User: How does this starting design, a 77-residue minibinder, sit on its target, lipoate--protein ligase from Candidatus Thorarchaeota?

Target: MELLKVRFMRESSYKIPDGKLVKVKLQVSVGQIENIKILGDFFLHPEEAIQNIEEALIGAPEDENIIETRISNTLAEMEASFIGATARDIAKTIMIAWEANDL

Starting design: MPLVLREHIANARRTVRRGGDADLILYGFQDRVRKYKERGISKEAFYEAYEIVKGLLSPEYEEVKREMRETIEEVFQ

In silico complex, binder last:
């Protein structure tokens, strides 16, 4: 088996009402998140928690509540918080990307 | 440099480190110019931030760089 570059086959952007823009790049395989990148014009303090969130989402199924819960748990563990977005906003952006056609 | 601009620069650096996304960087810069001019941030401060963010972007993103500069000019005309 050859090593392949990570390819994000799904993307979405979600403008949070009265908030910031969230962008998600997503690769899914066998009904689970294989790779994810969460970007946005929001703030996350501490900012390095984003990697912990992305790691916690690997293996997650297509379920908005499970995804939101993994994000919220990671925020609590890292004593992190978003400004201009919420865990639910991120989960919603992920669901939008999951439901998008392959690019 | 005002905090909101330093935070944008940090977000821009993070975005580039994580694979880049020039549209996201453009959006964030324009939003701050339009929103925070009213809070007394000077044109010069925005240009200072612009030069830093411009330096993060690859040469193929000249249109993005132009749009950032034009946004400053539009709100301060």
């Amino acid at each position: 088996m050859e090593l392949l570059k990570v390819r994000f086959m799904r993307e979405s952007s979600y403008k949070i009402p009265d908030g910031k823009l969230v962008k998600v790049k997503l690769q899914v395989s066998v009904g689970q998140i294989e790779n994810i990148k969460i970007l946005g014009d929001f703030f996350l303090h501490p900012e390095e928690a984003i990697q912990n969130i992305e790691e916690a989402l690997i293996g997650a199924p297509e379920d908005e509540n499970i995804i939101e819960t993994r994000i919220s748990n990671t925020l609590a563990e890292m004593e992190a918080s978003f400004i201009g977005a919420t865990a639910r906003d991120i989960a919603k952006t992920i669901m939008i990307a999951w439901e998008a056609n392959d690019l | 440099m005002p905090l909101v601009l330093r935070e944008h620069i940090a977000n821009a650096r993070r975005t580039v480190r994580r694979g880049g996304d020039a549209d996201l960087i453009l959006y964030g810069f324009q939003d701050r110019v339009r929103k925070y001019k009213e809070r007394g941030i000077s044109k010069e401060a925005f240009y200072e931030a612009y030069e830093i963010v411009k330096g993060l972007l690859s040469p193929e993103y000249e249109e993005v760089k132009r749009e950032m500069r034009e946004t400053i000019e539009e709100v301060f005309q």

Reply: All structures and binding effects here are computed, not measured. On the binder's first helix, Asn11 and Arg18 hydrogen-bond to the target's backbone. On the second, Leu24 lies against target Leu39 and Gly40, while Tyr27 rests on target Lys15, Leu21 and Asp41. Each mutant is compared with its parent, the best binder so far.

User: What happens with glutamine in place of Arg18 and histidine in place of Arg32?

Reply: The mutant underperforms in silico. Arg18 forms a salt bridge with target Glu54, and Arg32 with target Asp41. Losing those charges may be responsible, but the mutant has no reliable pose to inspect.

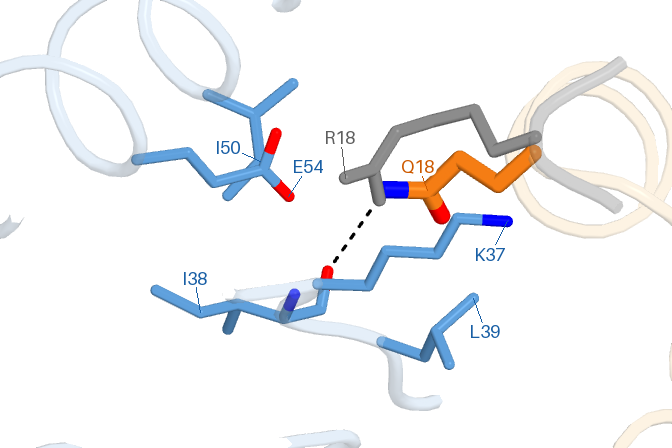
Glutamine (orange) in place of Arg18 (gray), with target Ile38, Leu39, Ile50 and Glu54 in blue. Dashes in these pictures mark polar contacts in a single prediction; the discussion ignores those that don't recur across predictions.

User: And lysine in place of Arg18, alone?

Reply: Predicted affinity decreases, and the binder's placement becomes uncertain. Besides its salt bridge, arginine hydrogen-bonds to the backbone of target Ile38 and leans on target Leu39 and Ile50. Lysine keeps the charge, so arginine's reach and broad guanidinium group probably matter.

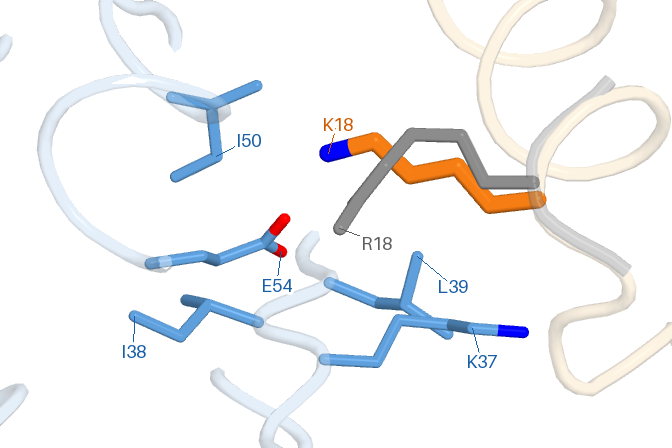
Lysine in place of Arg18, overlaid on the parent's pose near target Ile38 and Glu54.

User: Glutamate in place of Arg18, with glutamine in place of Gly28?

Reply: The modelled interaction gets weaker, with no dependable pose, so the starting design remains the parent. Glutamate could repel target Glu54, and glutamine adds bulk where glycine only grazes target Asp41.

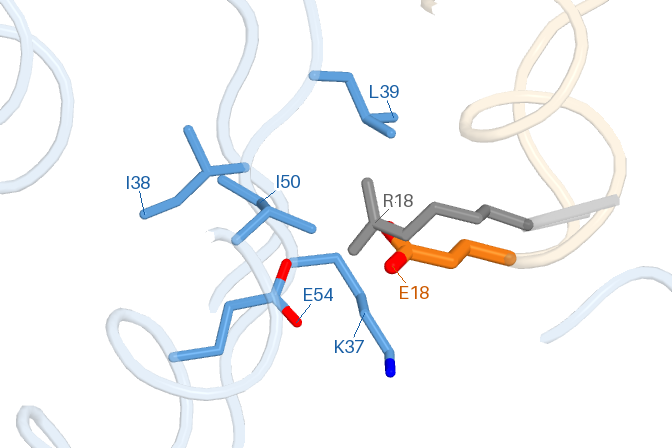
Glutamate in place of Arg18, with target Lys37, Ile50 and Glu54.

User: What about tyrosine in place of His8 and aspartate in place of Tyr27?

Reply: This mutant outperforms in silico and becomes the parent. Asp27 still touches target Leu21 and adds a salt bridge to target Lys15. Binder Asp23 and Asp31 gain bridges to target Lys23 and Lys15 respectively, though Asn11 loses its bond to target Phe42. Position 8 makes no lasting contact either way, so charge pairing is a plausible explanation, but neither mutation is isolated.

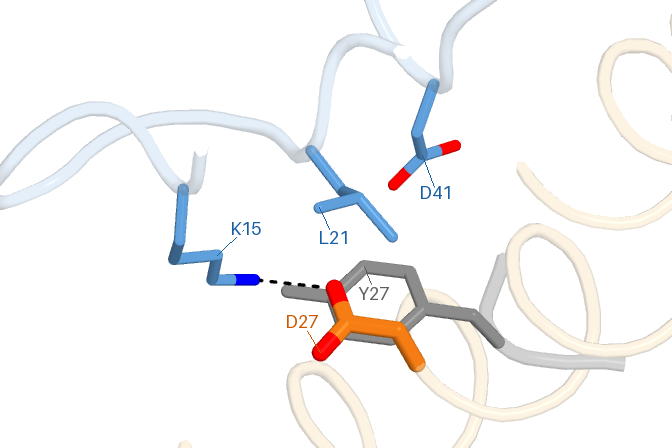
Aspartate in place of Tyr27, with target Lys15, Leu21 and Asp41.

User: Leucine in place of Asn11 and glutamate in place of Asp21?

Reply: Predicted affinity decreases sharply, and no clear pose emerges. Leucine cannot reproduce Asn11's hydrogen bonds to target Asp41, and lengthening the loop residue Asp21 may disturb its bridge to target Lys23.

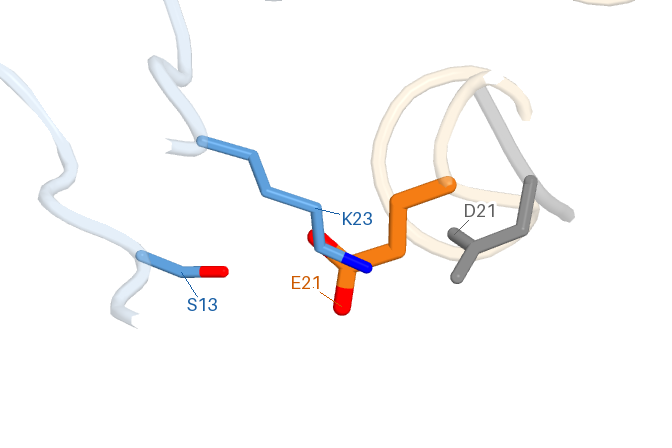
Glutamate in place of Asp21, overlaid on the parent's pose near target Ser13 and Lys23.

User: How does glutamate in place of Asp27 fare?

Reply: It underperforms heavily in silico, leaving the pose unresolved. Aspartate pairs with target Lys15 while touching target Leu21. Since the charge is unchanged, the extra methylene probably fits poorly.

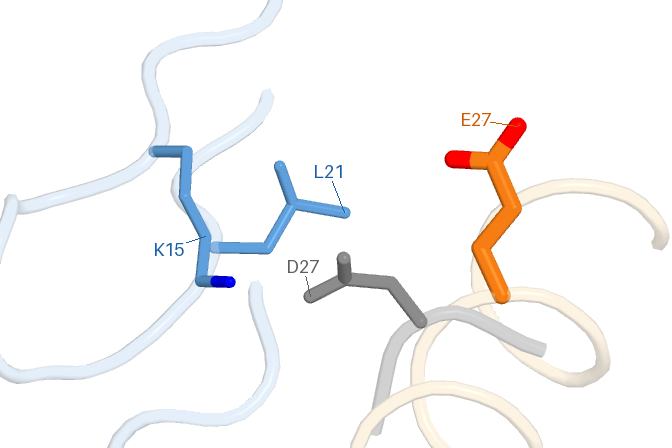
Glutamate in place of Asp27, with target Lys15 and Leu21.

User: Arginine in place of Glu7, with tyrosine in place of Asp27?

Reply: The modelled interaction gets weaker. Tyrosine keeps contact with target Leu21 but gives up the bridge to target Lys15. Glu7 rests against target Phe43, whereas arginine merely brushes target Ile83. Either loss could contribute.

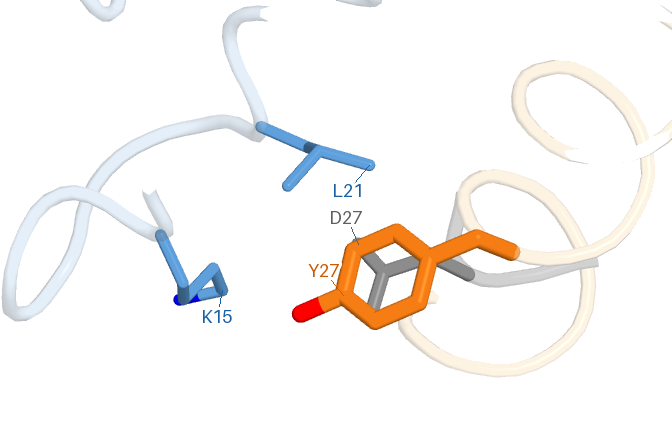
Tyrosine in place of Asp27, with target Lys15 and Leu21.

User: Asparagine in place of Arg14 and arginine in place of Asp23?

Reply: There is a large decrease in predicted affinity, without a trustworthy pose. In the parent, Arg14 pairs with target Glu47 and Asp23 with target Lys23. Removing one charge and reversing the other likely disrupts both pairs.

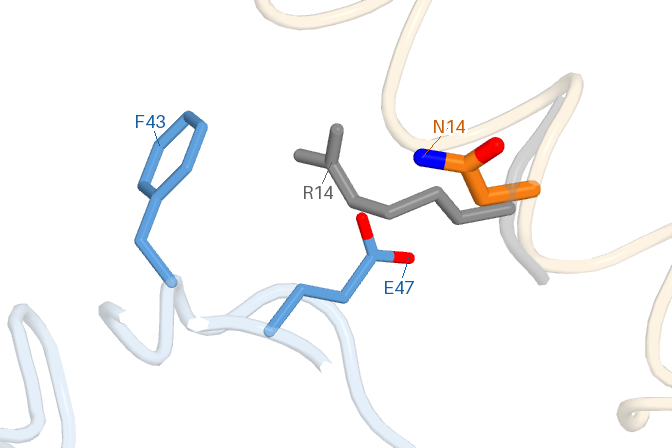
Asparagine in place of Arg14, overlaid on the parent's pose near target Phe43 and Glu47.

User: What does tyrosine in place of Leu24 do?

Reply: The modelled interaction gets much weaker, and the binder cannot be placed reliably. Leucine nestles among target Leu21, Lys23, Leu39 and Gly40, a strand surface where an aromatic ring may lack room.

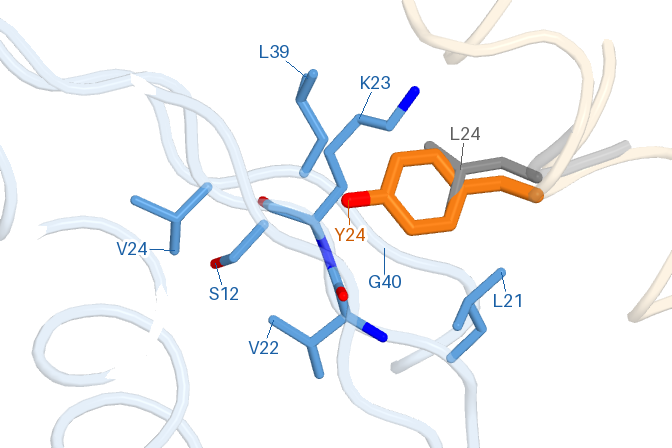
Tyrosine in place of Leu24, overlaid on the parent's pose near target Leu21, Lys23, Leu39 and Gly40.

User: Threonine in place of Asn11 and alanine in place of Asp23?

Reply: In silico, the mutant underperforms by a wide margin, with its pose in doubt. Alanine cannot bridge to target Lys23. Threonine is polar, but may be too short to copy asparagine's bonds to target Asp41.

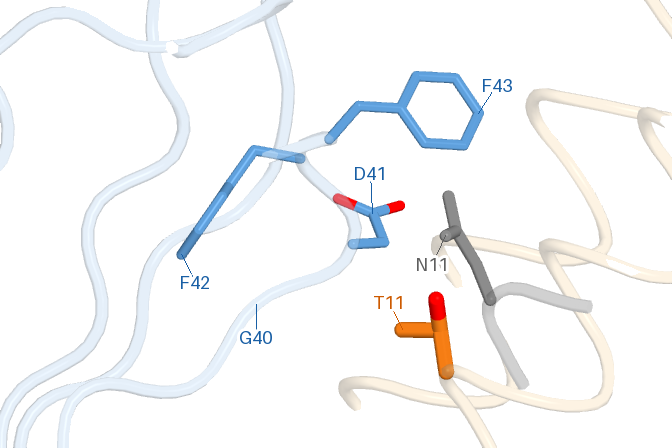
Threonine in place of Asn11, with target Asp41, Phe42 and Phe43.

User: And isoleucine in place of Leu24?

Reply: Predicted affinity increases, and the mutation is carried forward. Isoleucine stays against target Leu39 and Gly40, trading contacts with target Leu21 and Lys23 for target Asp41. The same volume, branched nearer the backbone, seems to suit this surface better.

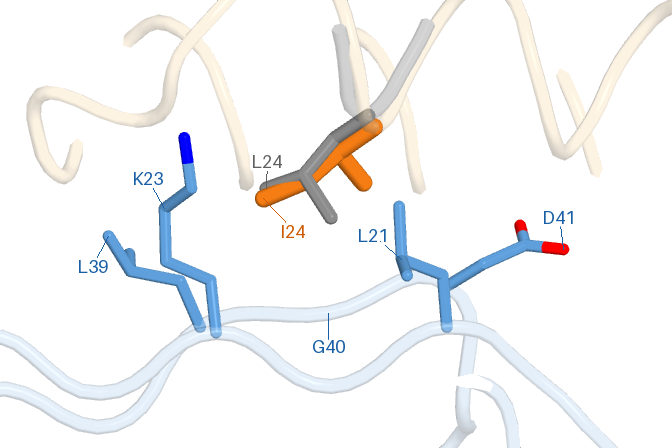
Isoleucine in place of Leu24, with target Leu39, Gly40 and Asp41.

User: Glutamate in place of Asp23?

Reply: Predicted affinity is about the same, so the parent stays. Glutamate keeps the bridge to target Lys23, adding a hydrogen bond to target Ser13 and contact with target Leu21. Binder Asp21 loses its bridge to target Lys25, perhaps offsetting those gains.

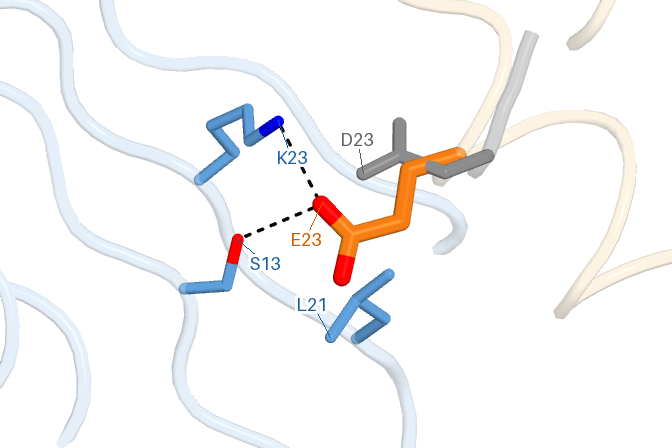
Glutamate in place of Asp23, with target Ser13, Leu21 and Lys23.

User: Aspartate in place of Glu60?

Reply: The modelled interaction is essentially unchanged, and the mutation is not kept. Neither acid makes lasting contact with the target from this loop.

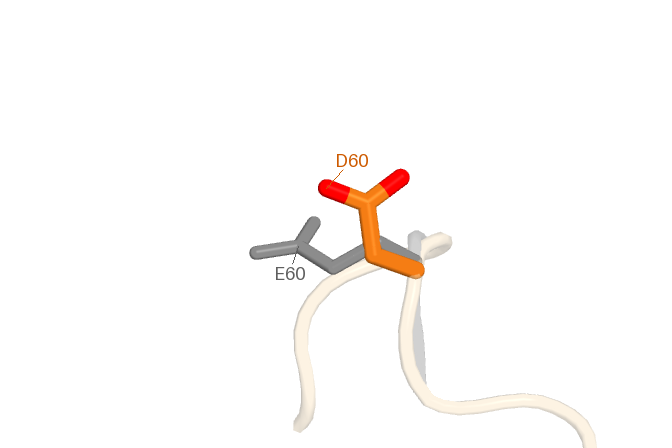
Aspartate in place of Glu60, with no target residue near enough to draw.

User: What about lysine in place of Arg14, with asparagine in place of both Asp23 and Arg32?

Reply: That combination underperforms in silico. Lysine forms a salt bridge with target Glu47, which this parent's arginine only touches. The neutral asparagines, however, lose the bridges to target Lys23 and Asp41, and binder Asn11's hydrogen bonds rearrange. Together these changes may outweigh the new pair.

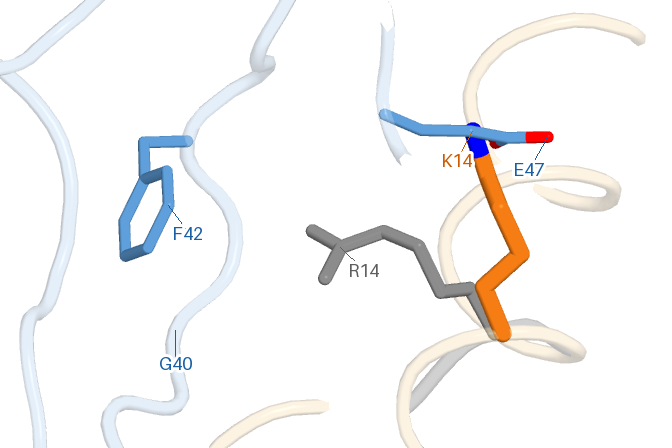
Lysine in place of Arg14, with target Gly40, Phe42 and Glu47.

User: Glutamate in place of both Asp23 and Pro59, with arginine in place of Glu67?

Reply: The modelled interaction gets stronger, and all three mutations enter the parent. Glu23 again adds target Ser13 and Leu21 to its contacts, while Asn11 regains its backbone partner, target Phe42, at the expense of other bonds. Yet Glu23 alone makes little difference, and positions 59 and 67, in a loop and the fourth helix, never steadily touch the target. The contacts do not explain this gain.

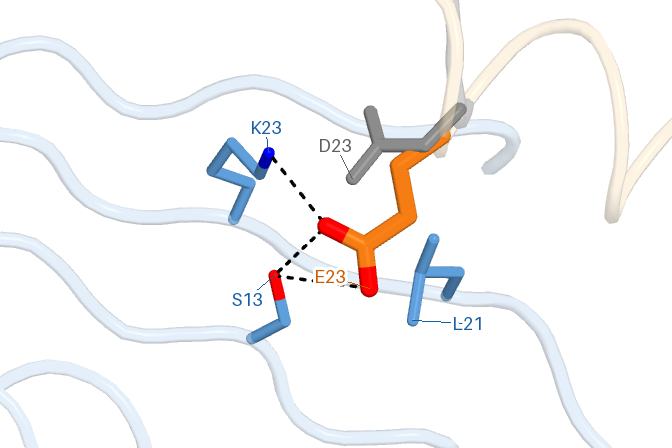
Glutamate in place of Asp23, beside target Ser13, Leu21 and Lys23.

User: Aspartate in place of Glu60, on this parent?

Reply: It performs about equally in silico, so Glu60 stays. As before, neither side chain engages the target consistently.

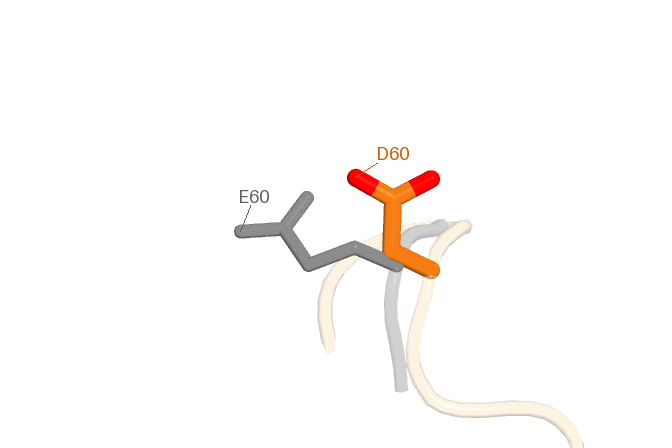
Aspartate in place of Glu60, with no target residue in drawing range.

User: Glutamate in place of both Arg14 and Arg18?

Reply: Predicted affinity decreases steeply, and no convincing pose remains. The arginines pair with target Glu47 and Glu54, so the reversals probably turn attraction to that acidic helix into repulsion.

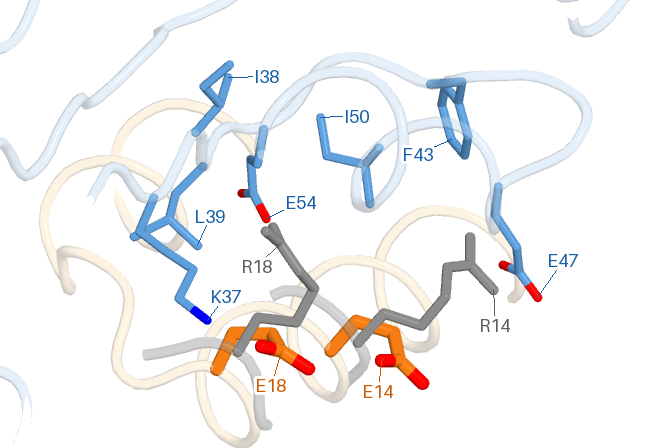
Glutamates in place of Arg14 and Arg18, overlaid on the parent's pose near target Glu47 and Glu54.

User: Tryptophan in place of Asn11, methionine in place of Gly19 and lysine in place of Ile24?

Reply: The modelled interaction gets far weaker, and the pose is uncertain. Tryptophan may crowd the backbone of target Asp41 and Phe42, where asparagine bonds. Methionine could distort the loop where Gly19's backbone bonds to target Lys25, and lysine brings charge into isoleucine's packing site. Their shares cannot be separated.

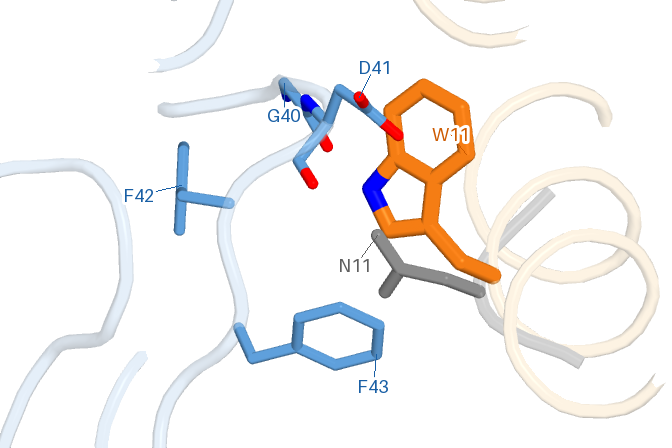
Tryptophan in place of Asn11, with target Asp41, Phe42 and Phe43.

User: Which design is best overall?

Reply: The current parent, carrying Tyr8, Glu23, Ile24, Asp27, Glu59 and Arg67. It far outperforms the starting design in silico, with a confidently predicted interface.

Final design: MPLVLREYIANARRTVRRGGDAEIILDGFQDRVRKYKERGISKEAFYEAYEIVKGLLSEEYEEVKRRMRETIEEVFQ

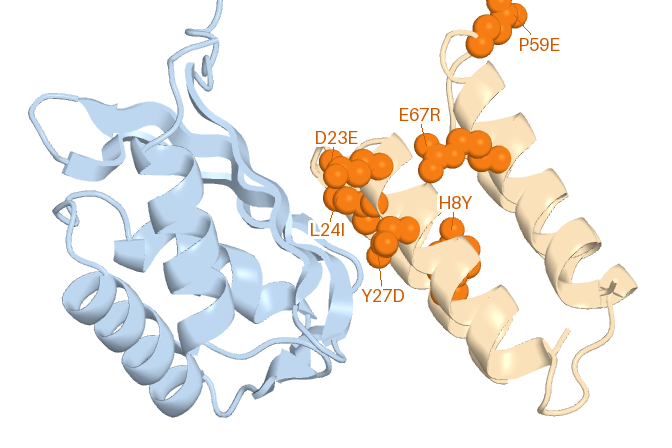
The final complex, with the target pale blue, the binder pale orange and side chains that differ from the start as orange spheres.

User: What does this target want from a binder?

Reply: The predictions favor matching two oppositely charged regions around a compact hydrophobic contact. Facing the target's acidic helix, they favor a positive residue at binder position 14 and specifically arginine at 18. Facing target Lys23 and Lys15, they favor acids: binder Asp21, aspartate or glutamate at 23, and the short aspartate at 27, supported by Asp31. Between these regions, isoleucine is preferred at 24, Asn11 supplies hydrogen bonds to the target's backbone, and Arg32 pairs with target Asp41.

Single mutations argue against lysine at 18, tyrosine at 24 and glutamate at 27, so shape appears to matter alongside charge. Combined mutations suggest, less directly, keeping Asn11 and avoiding the removal or reversal of paired charges.